The target was the YubB ferredoxin-like domain-containing protein from Megamonas.

Target sequence: MPNWCCGILKIRGIKQDVINFLTNGLIAVDYIGNDVKESRFYVDEYGDINYIPSKNLSHFWIEGTRRGFVYPDNYICNYYNEEKDEVIVCLDAKFAWTIYTEQLLKISKKYNIDLKIYAFERGMEFNLDIEVSKGKVIKSEVVKFDNYMWDCIDPLSGG

Starting minibinder sequence: SDPIEFMFELMLEFFKEAAENGEPPNVAIFKFEKAVRKAGIVDDLDEFYEMMETGDVPEEYQEAYEEFLDFLEENEDYKYFLQ

In silico complex, binder last:
């Protein structure tokens, strides 16, 4: 069982670009990794972002990552900035062992979106602070602590 | 020369450095990816990671791969990294 890097994956971009990522770049899987074809993200008739639940659905694999997953049934939030025609989507996410910044950068370039995550890895007591935007790595840092339980703001989040 | 061979060298070097400094393996990975980008060989990175994950390593890289695995087995905090 891996140590999990856990955090909120923030996805930002032009509304259509974010929708393209959610619908094409997130693959519904069951708990052993088999495709769950009846589940997907979609845009309903009112323009709202939703996903189709299923009893077989465990989570969504972030295609292009080694073992990165999002869990919309744990947490999903949408925000639309009308002035910029920009959407921010926030999803509960888990990555096994580490987050590979270059994999996120490749996804960012493919879909023309920004990706950001601050992740907690309780097992080895470090956090990851990663942001990719406009084809560039903005931030890619390992955050270390003298005393994780005392100094980390949410020390039980990862594992 | 050979991007994959260079990646094996870089990864082992950064993992050894992180272990010497008492750092988690993630520090080595972040430095590795930065070096790979600076060297202009990012396009080969998916193939390298696939080799590391599956253990299906071409014969010409097998010695380097085995050296990395030996390093992981010798370092308690690191030995589960590829699992």
């Amino acid at each position: 069982m891996p140590n999990w890097c856990c955090g909120i994956l923030k996805i930002r971009g032009i509304k259509q670009d974010v929708i393209n990522f959610l619908t094409n770049g997130l693959i519904a899987v069951d708990y052993i990794g088999n495709d769950v074809k009846e589940s997907r993200f979609y845009v309903d008739e009112y323009g709202d972002i939703n996903y189709i639940p299923s009893k077989n659905l465990s989570h969504f694999w972030i295609e292009g990552t080694r073992r990165g997953f999002v869990y919309p049934d744990n947490y999903i939030c949408n925000y639309y900035n009308e002035e910029k025609d920009e959407v921010i989507v926030c999803l509960d996410a888990k990555f096994a062992w580490t987050i590979y910044t270059e994999q996120l950068l490749k996804i960012s370039k493919k879909y023309n979106i920004d990706l950001k995550i601050y992740a907690f890895e309780r097992g080895m007591e470090f956090n990851l602070d990663i942001e990719v935007s406009k084809g560039k790595v903005i931030k890619s840092e390992v955050v270390k602590f003298d005393n994780y339980m005392w100094d980390c703001i949410d020390p039980l989040s990862g594992g | 020369s050979d991007p994959i061979e260079f990646m094996f060298e870089l990864m082992l070097e950064f993992f050894k450095e992180a272990a010497e400094n008492g750092e988690p393996p993630n520090v080595a990975i972040f430095k590795f990816e930065k070096a790979v980008r600076k060297a202009g060989i990012v396009d080969d990175l998916d193939e390298f990671y696939e080799m590391m994950e599956t253990g299906d390593v071409p014969e010409e890289y097998q010695e380097a791969y085995e050296e990395f695995l030996d390093f992981l087995e010798e370092n308690e905090d690191y030995k589960y990294f590829l699992q």

Every structure and binding effect described here was predicted by computation rather than measured.

All told, the Tyr80Phe and Gln83Asp design was predicted to bind far more strongly than the starting one. Without its hydroxyl, the binder's ring at 80 still lay against target Trp97 and also reached Thr98. At the binder's tip, residue 83 traded backbone hydrogen bonds with target Arg67 and Trp97 for one with Arg66. An acid plausibly suited these arginines, though neither edit was tested alone. This design became the baseline.

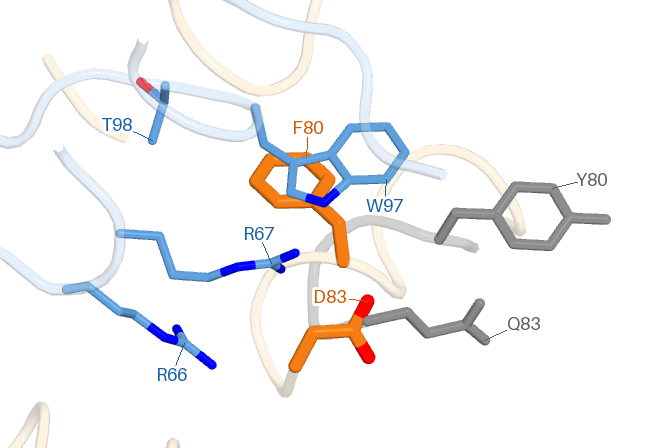
Tyr80Phe and Gln83Asp beside target Arg66, Arg67, Trp97 and Thr98, with old side chains gray, new ones orange and target residues blue. Each close-up shows one of several predicted models, with close polar atoms joined by dashes; the description keeps to bonds found in a majority of the models.

For Asp77Gln with Phe80Ser, the predicted verdict was strongly unfavorable. In the binder's fifth helix, Asp77 had touched target Met124, and Phe80 had covered Trp97 and Thr98. The variant could not be placed reliably, perhaps because serine offered so little nonpolar surface.

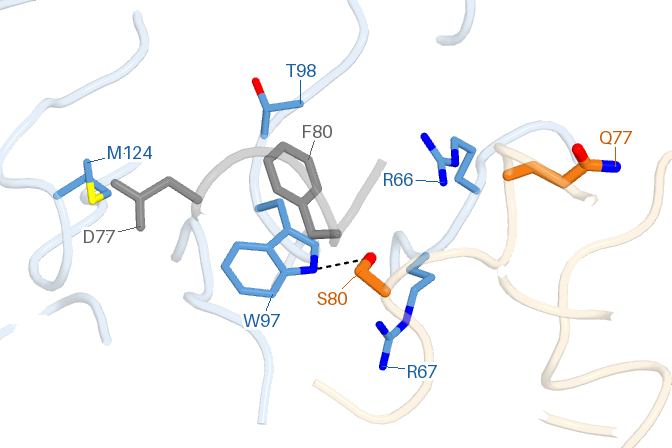
Asp77Gln and Phe80Ser with target Trp97, Thr98 and Met124.

The Asp46Glu, Phe81Tyr and Leu82Phe design was compared with the baseline, and its predicted binding was judged far worse. Glu46 kept the salt bridge to target Lys106 but lost the packing, while Phe82, like the leucine, only grazed target Arg66. Residue 81 gave up its backbone hydrogen bond to Arg66 and shifted from packing on target Tyr100 to Trp97 and Thr98, with a backbone hydrogen bond to Tyr100. That rearrangement may have been costly.

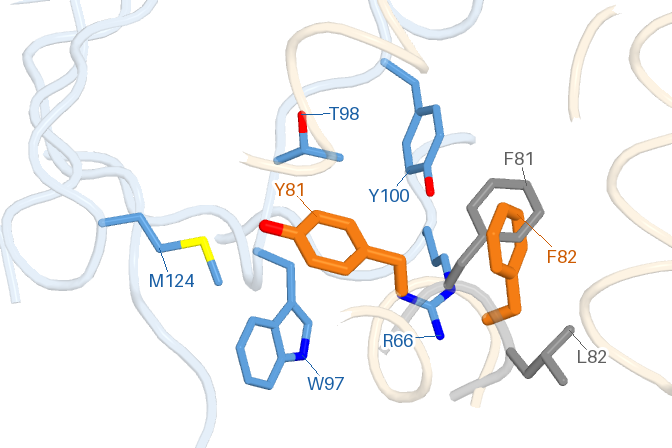
Phe81Tyr and Leu82Phe near target Arg66, Trp97, Thr98 and Tyr100.

With Pro24Lys installed, the binder was predicted to be greatly inferior. The proline, in the loop before the second helix, had rested on target Phe126, and no dependable complex emerged without it. Its rigid ring probably both shaped the loop and suited the aromatic surface.

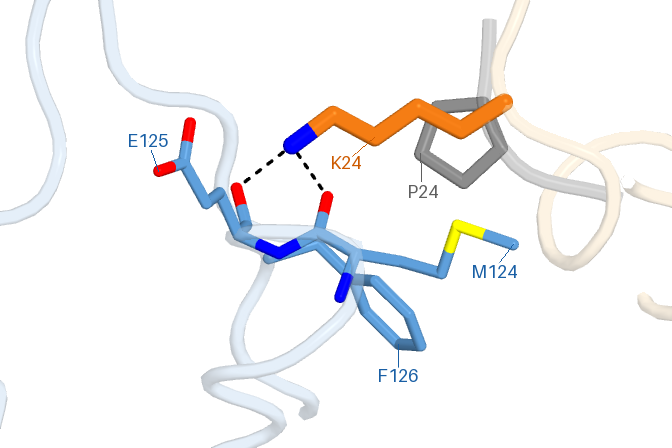
Pro24Lys beside target Met124, Glu125 and Phe126.

Overall, the Val42Ile and Glu53Lys design was expected to bind far more weakly. In the binder's third helix, Val42 had contacted target Glu102, and Glu53 had contacted Arg66. The new binding arrangement was uncertain, but lysine near arginine could have caused repulsion.

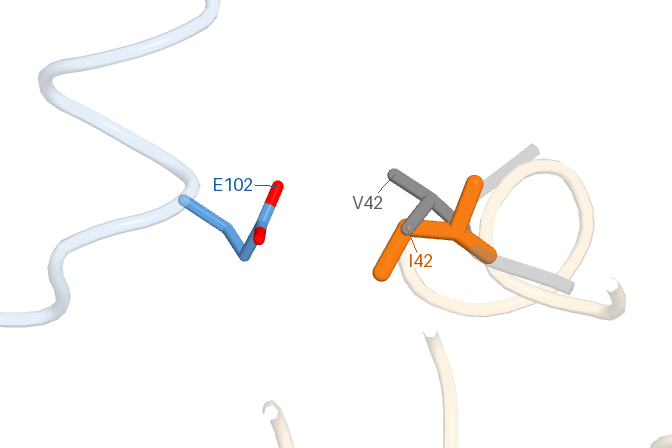
Val42Ile beside target Glu102.

For Ile29Leu, Asp46Ser and Leu82Trp, the computed verdict was heavily unfavorable. Binder Ile29 had packed against target Tyr100, Asp46 had paired with Lys106, and Leu82 had brushed Arg66. With no trustworthy placement, the effects of altered shape, lost charge and added bulk could not be separated.

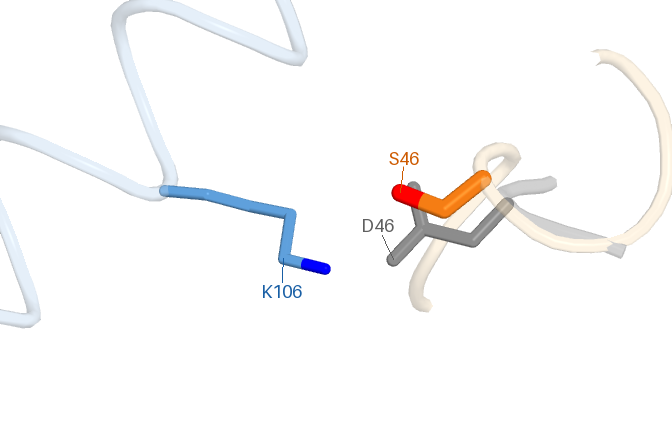
Asp46Ser near target Lys106, with the variant laid onto the earlier design's pose.

Set against the baseline, the Glu53Asp and Phe80Leu design was judged far worse in predicted binding. It had no reliable fit to the target. The acid that had faced target Arg66 was only shortened, whereas the ring against Trp97 was removed, suggesting that leucine might not replace a flat aromatic face.

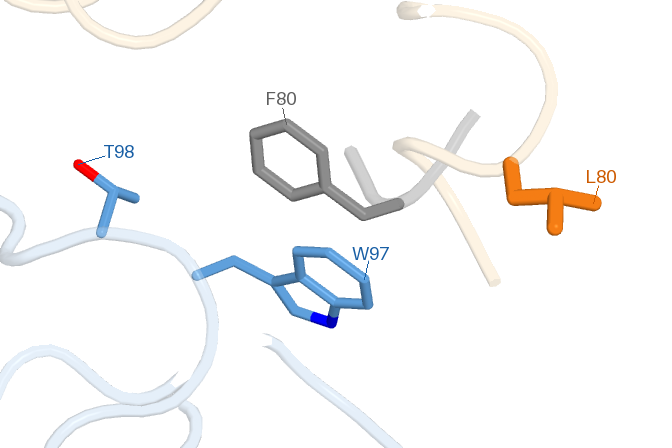
Phe80Leu near target Trp97 and Thr98, with the variant laid onto the earlier design's pose.

With Pro24Glu, Pro25Phe and Phe30Trp, the binder was modelled as much inferior. The prolines had touched target Phe126 and Met124, while Phe30 had nestled against the strand residues Leu128, Ile130, Ser140, Glu141 and Val142. No convincing complex formed. Tryptophan may have overfilled that site, although losing Pro24 had already been enough on its own.

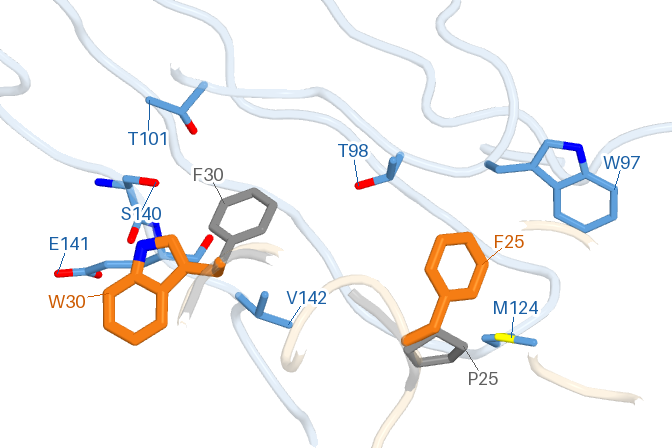
Pro25Phe and Phe30Trp near target Met124, Ser140, Glu141 and Val142, with the variant laid onto the earlier design's pose.

Taken together, Glu23Arg and Asn26Phe gave far weaker predicted binding. Binder Glu23 had formed a salt bridge with target Lys144, and Asn26 had hydrogen-bonded to Thr98 and the Trp97 backbone while touching Phe126. The variant's position was unresolved; charge reversal and crowding were both plausible causes.

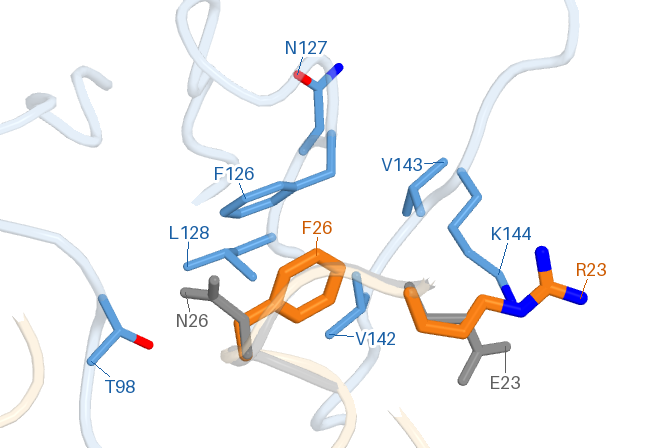
Glu23Arg and Asn26Phe near target Thr98, Phe126 and Lys144, with the variant laid onto the earlier design's pose.

For Val42Ser, the predicted verdict was favorable. Valine had pressed against target Glu102, whereas serine only skimmed it. No new bond explained the gain, but a small polar group may have been a better neighbor for the carboxylate. Ser42 joined the baseline.

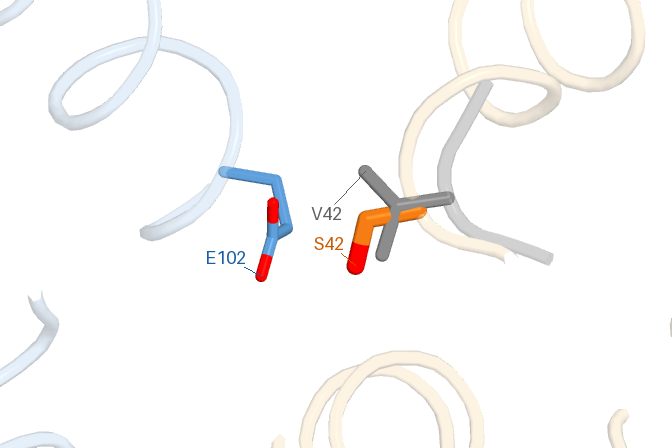
Val42Ser beside target Glu102.

The Phe80Tyr and Phe81Tyr design was weighed against this baseline, and its computed binding was far worse. Tyr80 kept target Trp97 but lost Thr98. Tyr81 hydrogen-bonded to target Tyr100 instead of packing on it, and lost its backbone bond to Arg66. Binder Asp83 also exchanged its salt bridge to Arg67 for a backbone hydrogen bond. The added hydroxyls seemed to disturb this whole corner.

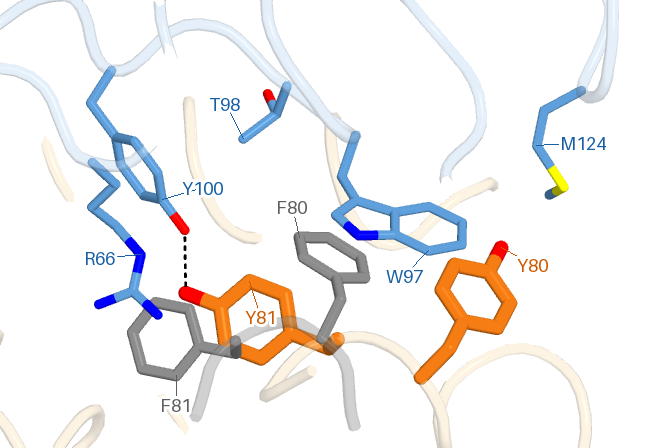
Phe80Tyr and Phe81Tyr near target Arg66, Trp97, Thr98 and Tyr100.

Carrying Phe80Tyr and Asp83Phe, the binder was predicted to be far inferior. It could not be docked with confidence. Besides restoring the hydroxyl near target Trp97, the edits removed the acidic side chain that had paired with Arg67, which probably contributed.

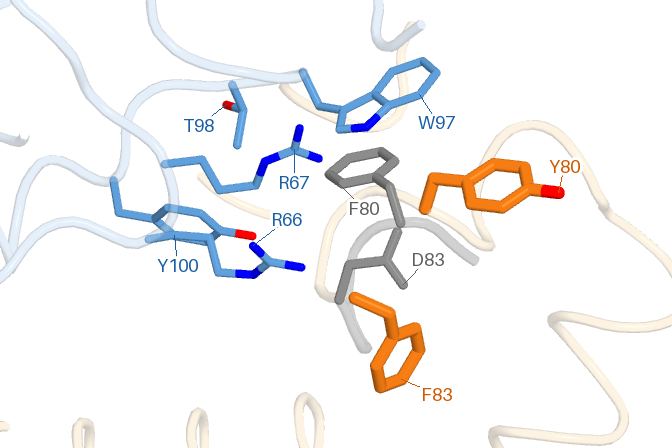
Phe80Tyr and Asp83Phe near target Arg66, Arg67, Trp97 and Thr98.

On balance, the Asp46Val design was predicted to bind far more weakly. Valine still touched target Lys106 but could not form the salt bridge. Elsewhere, binder Phe80 lost target Thr98, and Leu82 gained a backbone hydrogen bond to Arg66. In this setting, the lost charge pair apparently went uncompensated.

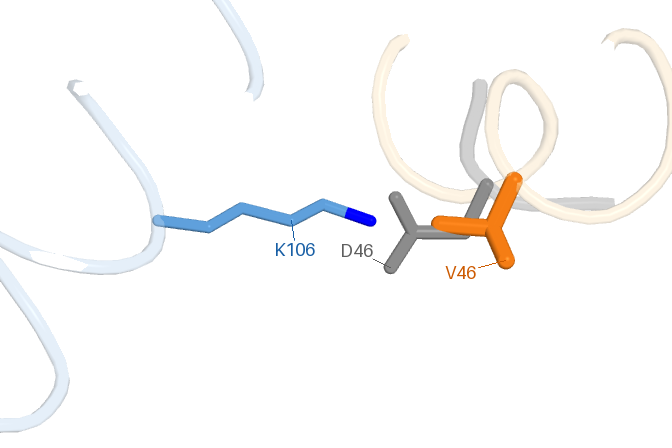
Asp46Val beside target Lys106.

For Asp77Leu, the modelled verdict was sharply unfavorable. Aspartate had scarcely reached target Met124, leucine made no lasting contact, and binder Asp83 gained a backbone hydrogen bond to target Arg67. These small changes did not explain so large a drop.

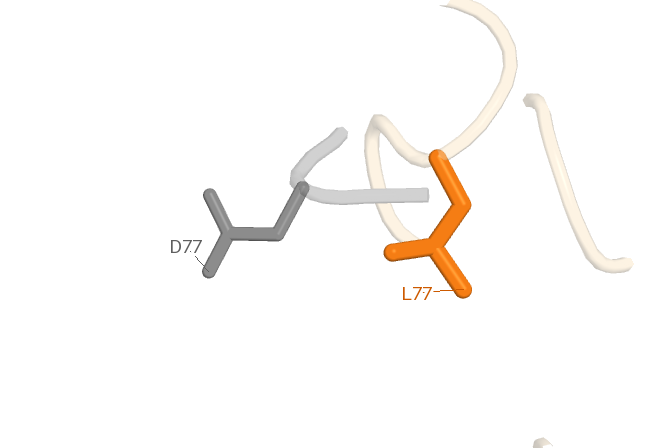
Asp77Leu, with the old binder laid onto the new pose and no target residue close enough to draw.

Beside the baseline, the Lys34Asn and Ser42Asp design was judged far worse in predicted binding. Asn34 just reached target Ser140, where lysine had made no regular contact. Asp42 placed a negative charge near target Glu102, and repulsion may explain why binder Arg37 stopped packing there and Glu33 lost its hydrogen bond to the Thr101 backbone. Binder Phe80 also left Thr98.

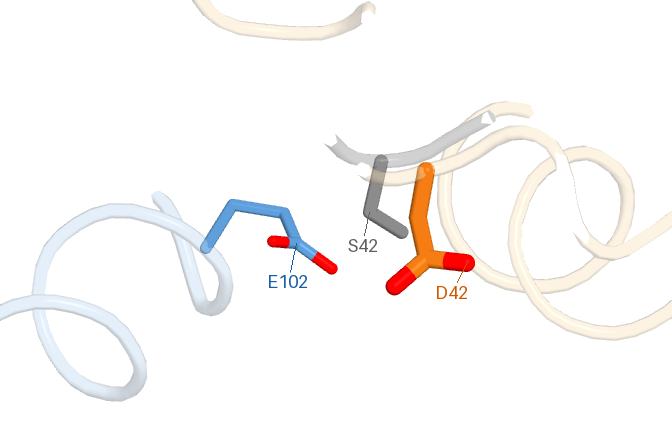
Ser42Asp beside target Glu102.

With Leu45Met and Leu82Gln in place, the binder was computed to be much inferior. Methionine preserved the packing against target Glu102, but glutamine lost the faint touch on Arg66. Binder Phe81 lost its backbone bond to Arg66, and Arg37 its packing on Glu102. Asp83's new contacts with target Arg67 and Trp97 apparently did not make up the difference.

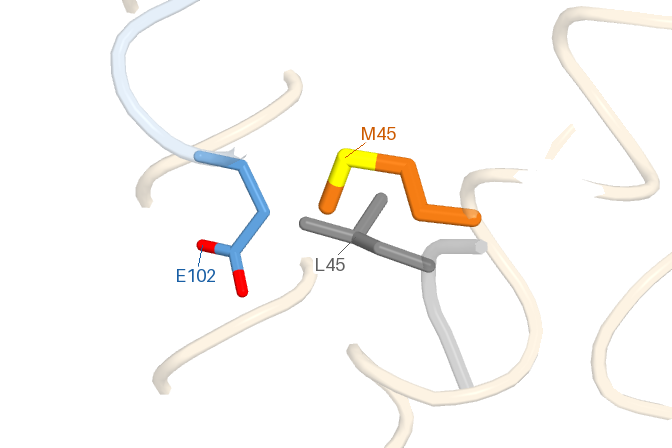
Leu45Met beside target Glu102.

All told, the Met7Ile, Asn26Ala and Glu53Asp design was predicted to bind more strongly. Binder residue 7 stayed off the interface. Ala26 kept target Phe126 while surrendering the hydrogen bonds to Trp97 and Thr98. Asp53 formed a salt bridge with target Arg66, which glutamate had hardly reached. Binder Ser42 now hydrogen-bonded to target Glu102 and Tyr49 met Arg66, although Phe80 lost Thr98 and Asp83 lost its backbone bond to Arg66. The new polar contacts may have outweighed the losses, but no edit was isolated. All three entered the baseline.

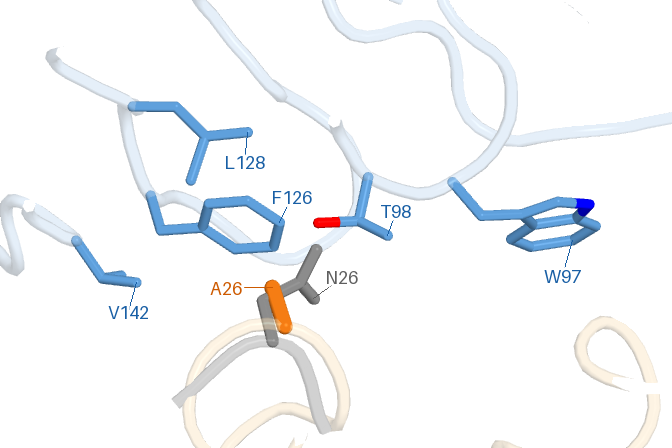
Asn26Ala near target Trp97, Thr98 and Phe126.

For Val36Ala with Asp46Val, the predicted verdict was favorable. Binder residue 36 had no stable target contact before or after, and Val46 again touched target Lys106 without a salt bridge. Binder Pro24 gained target Met124 and Tyr49 gained Gln103, while Glu33 moved near the like-charged Glu102. Since Asp46Val alone had fared badly, its effect seemed to depend on Ala36 or the intervening edits. Both edits were kept.

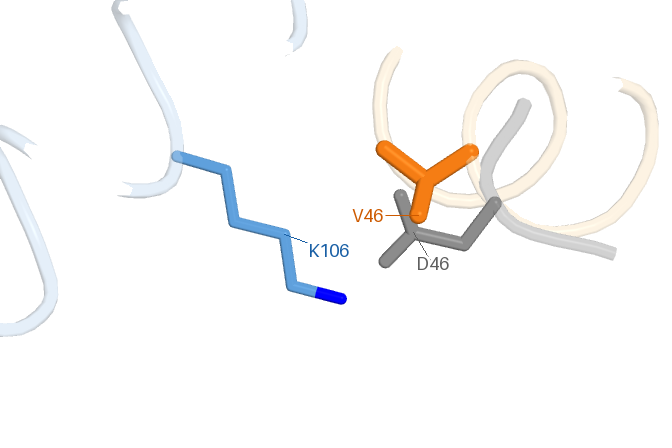
Asp46Val beside target Lys106.

That design was the best overall, with predicted binding far better than at the start and a confidently modelled interface. It carried Met7Ile, Asn26Ala, Val36Ala, Val42Ser, Asp46Val, Glu53Asp, Tyr80Phe and Gln83Asp.

Final sequence: SDPIEFIFELMLEFFKEAAENGEPPAVAIFKFEKAARKAGISDDLVEFYEMMDTGDVPEEYQEAYEEFLDFLEENEDYKFFLD

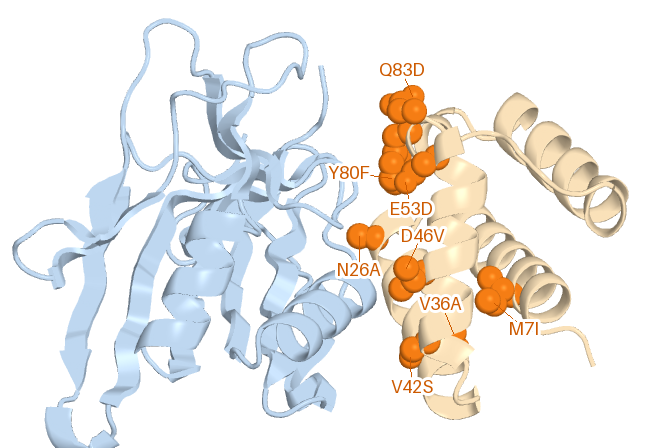
The final complex, with the target pale blue, the binder pale orange and side chains that differ from the start as orange spheres.

The predictions favored nonpolar binder side chains over the target's nonpolar surfaces: Pro24, Pro25 and a small Ala26 at Met124 and Phe126, Val27 and Phe30 on the strands around Leu128, Ile130 and Val142, and Ile29, Tyr49 and Phe81 against Tyr100. Against target Trp97, they favored phenylalanine at binder position 80.

Around these, they favored complementary charges, with binder Glu23 at target Lys144, Asp53 at Arg66, Asp83 at Arg67, and Arg37 at Glu102. Target Glu102 also took a hydrogen bond from the small, neutral Ser42, and binder Glu33 bonded to the backbone there. The salt bridge to target Lys106 was dispensable only alongside other edits.

The predictions argued against replacing binder Pro24 or putting leucine at 77. More tentatively, because the edits came in combinations, they disfavored larger rings at 26 and 30, tyrosine at 80 or 81, a nonaromatic residue at 80, and new charges matching those of neighboring target residues.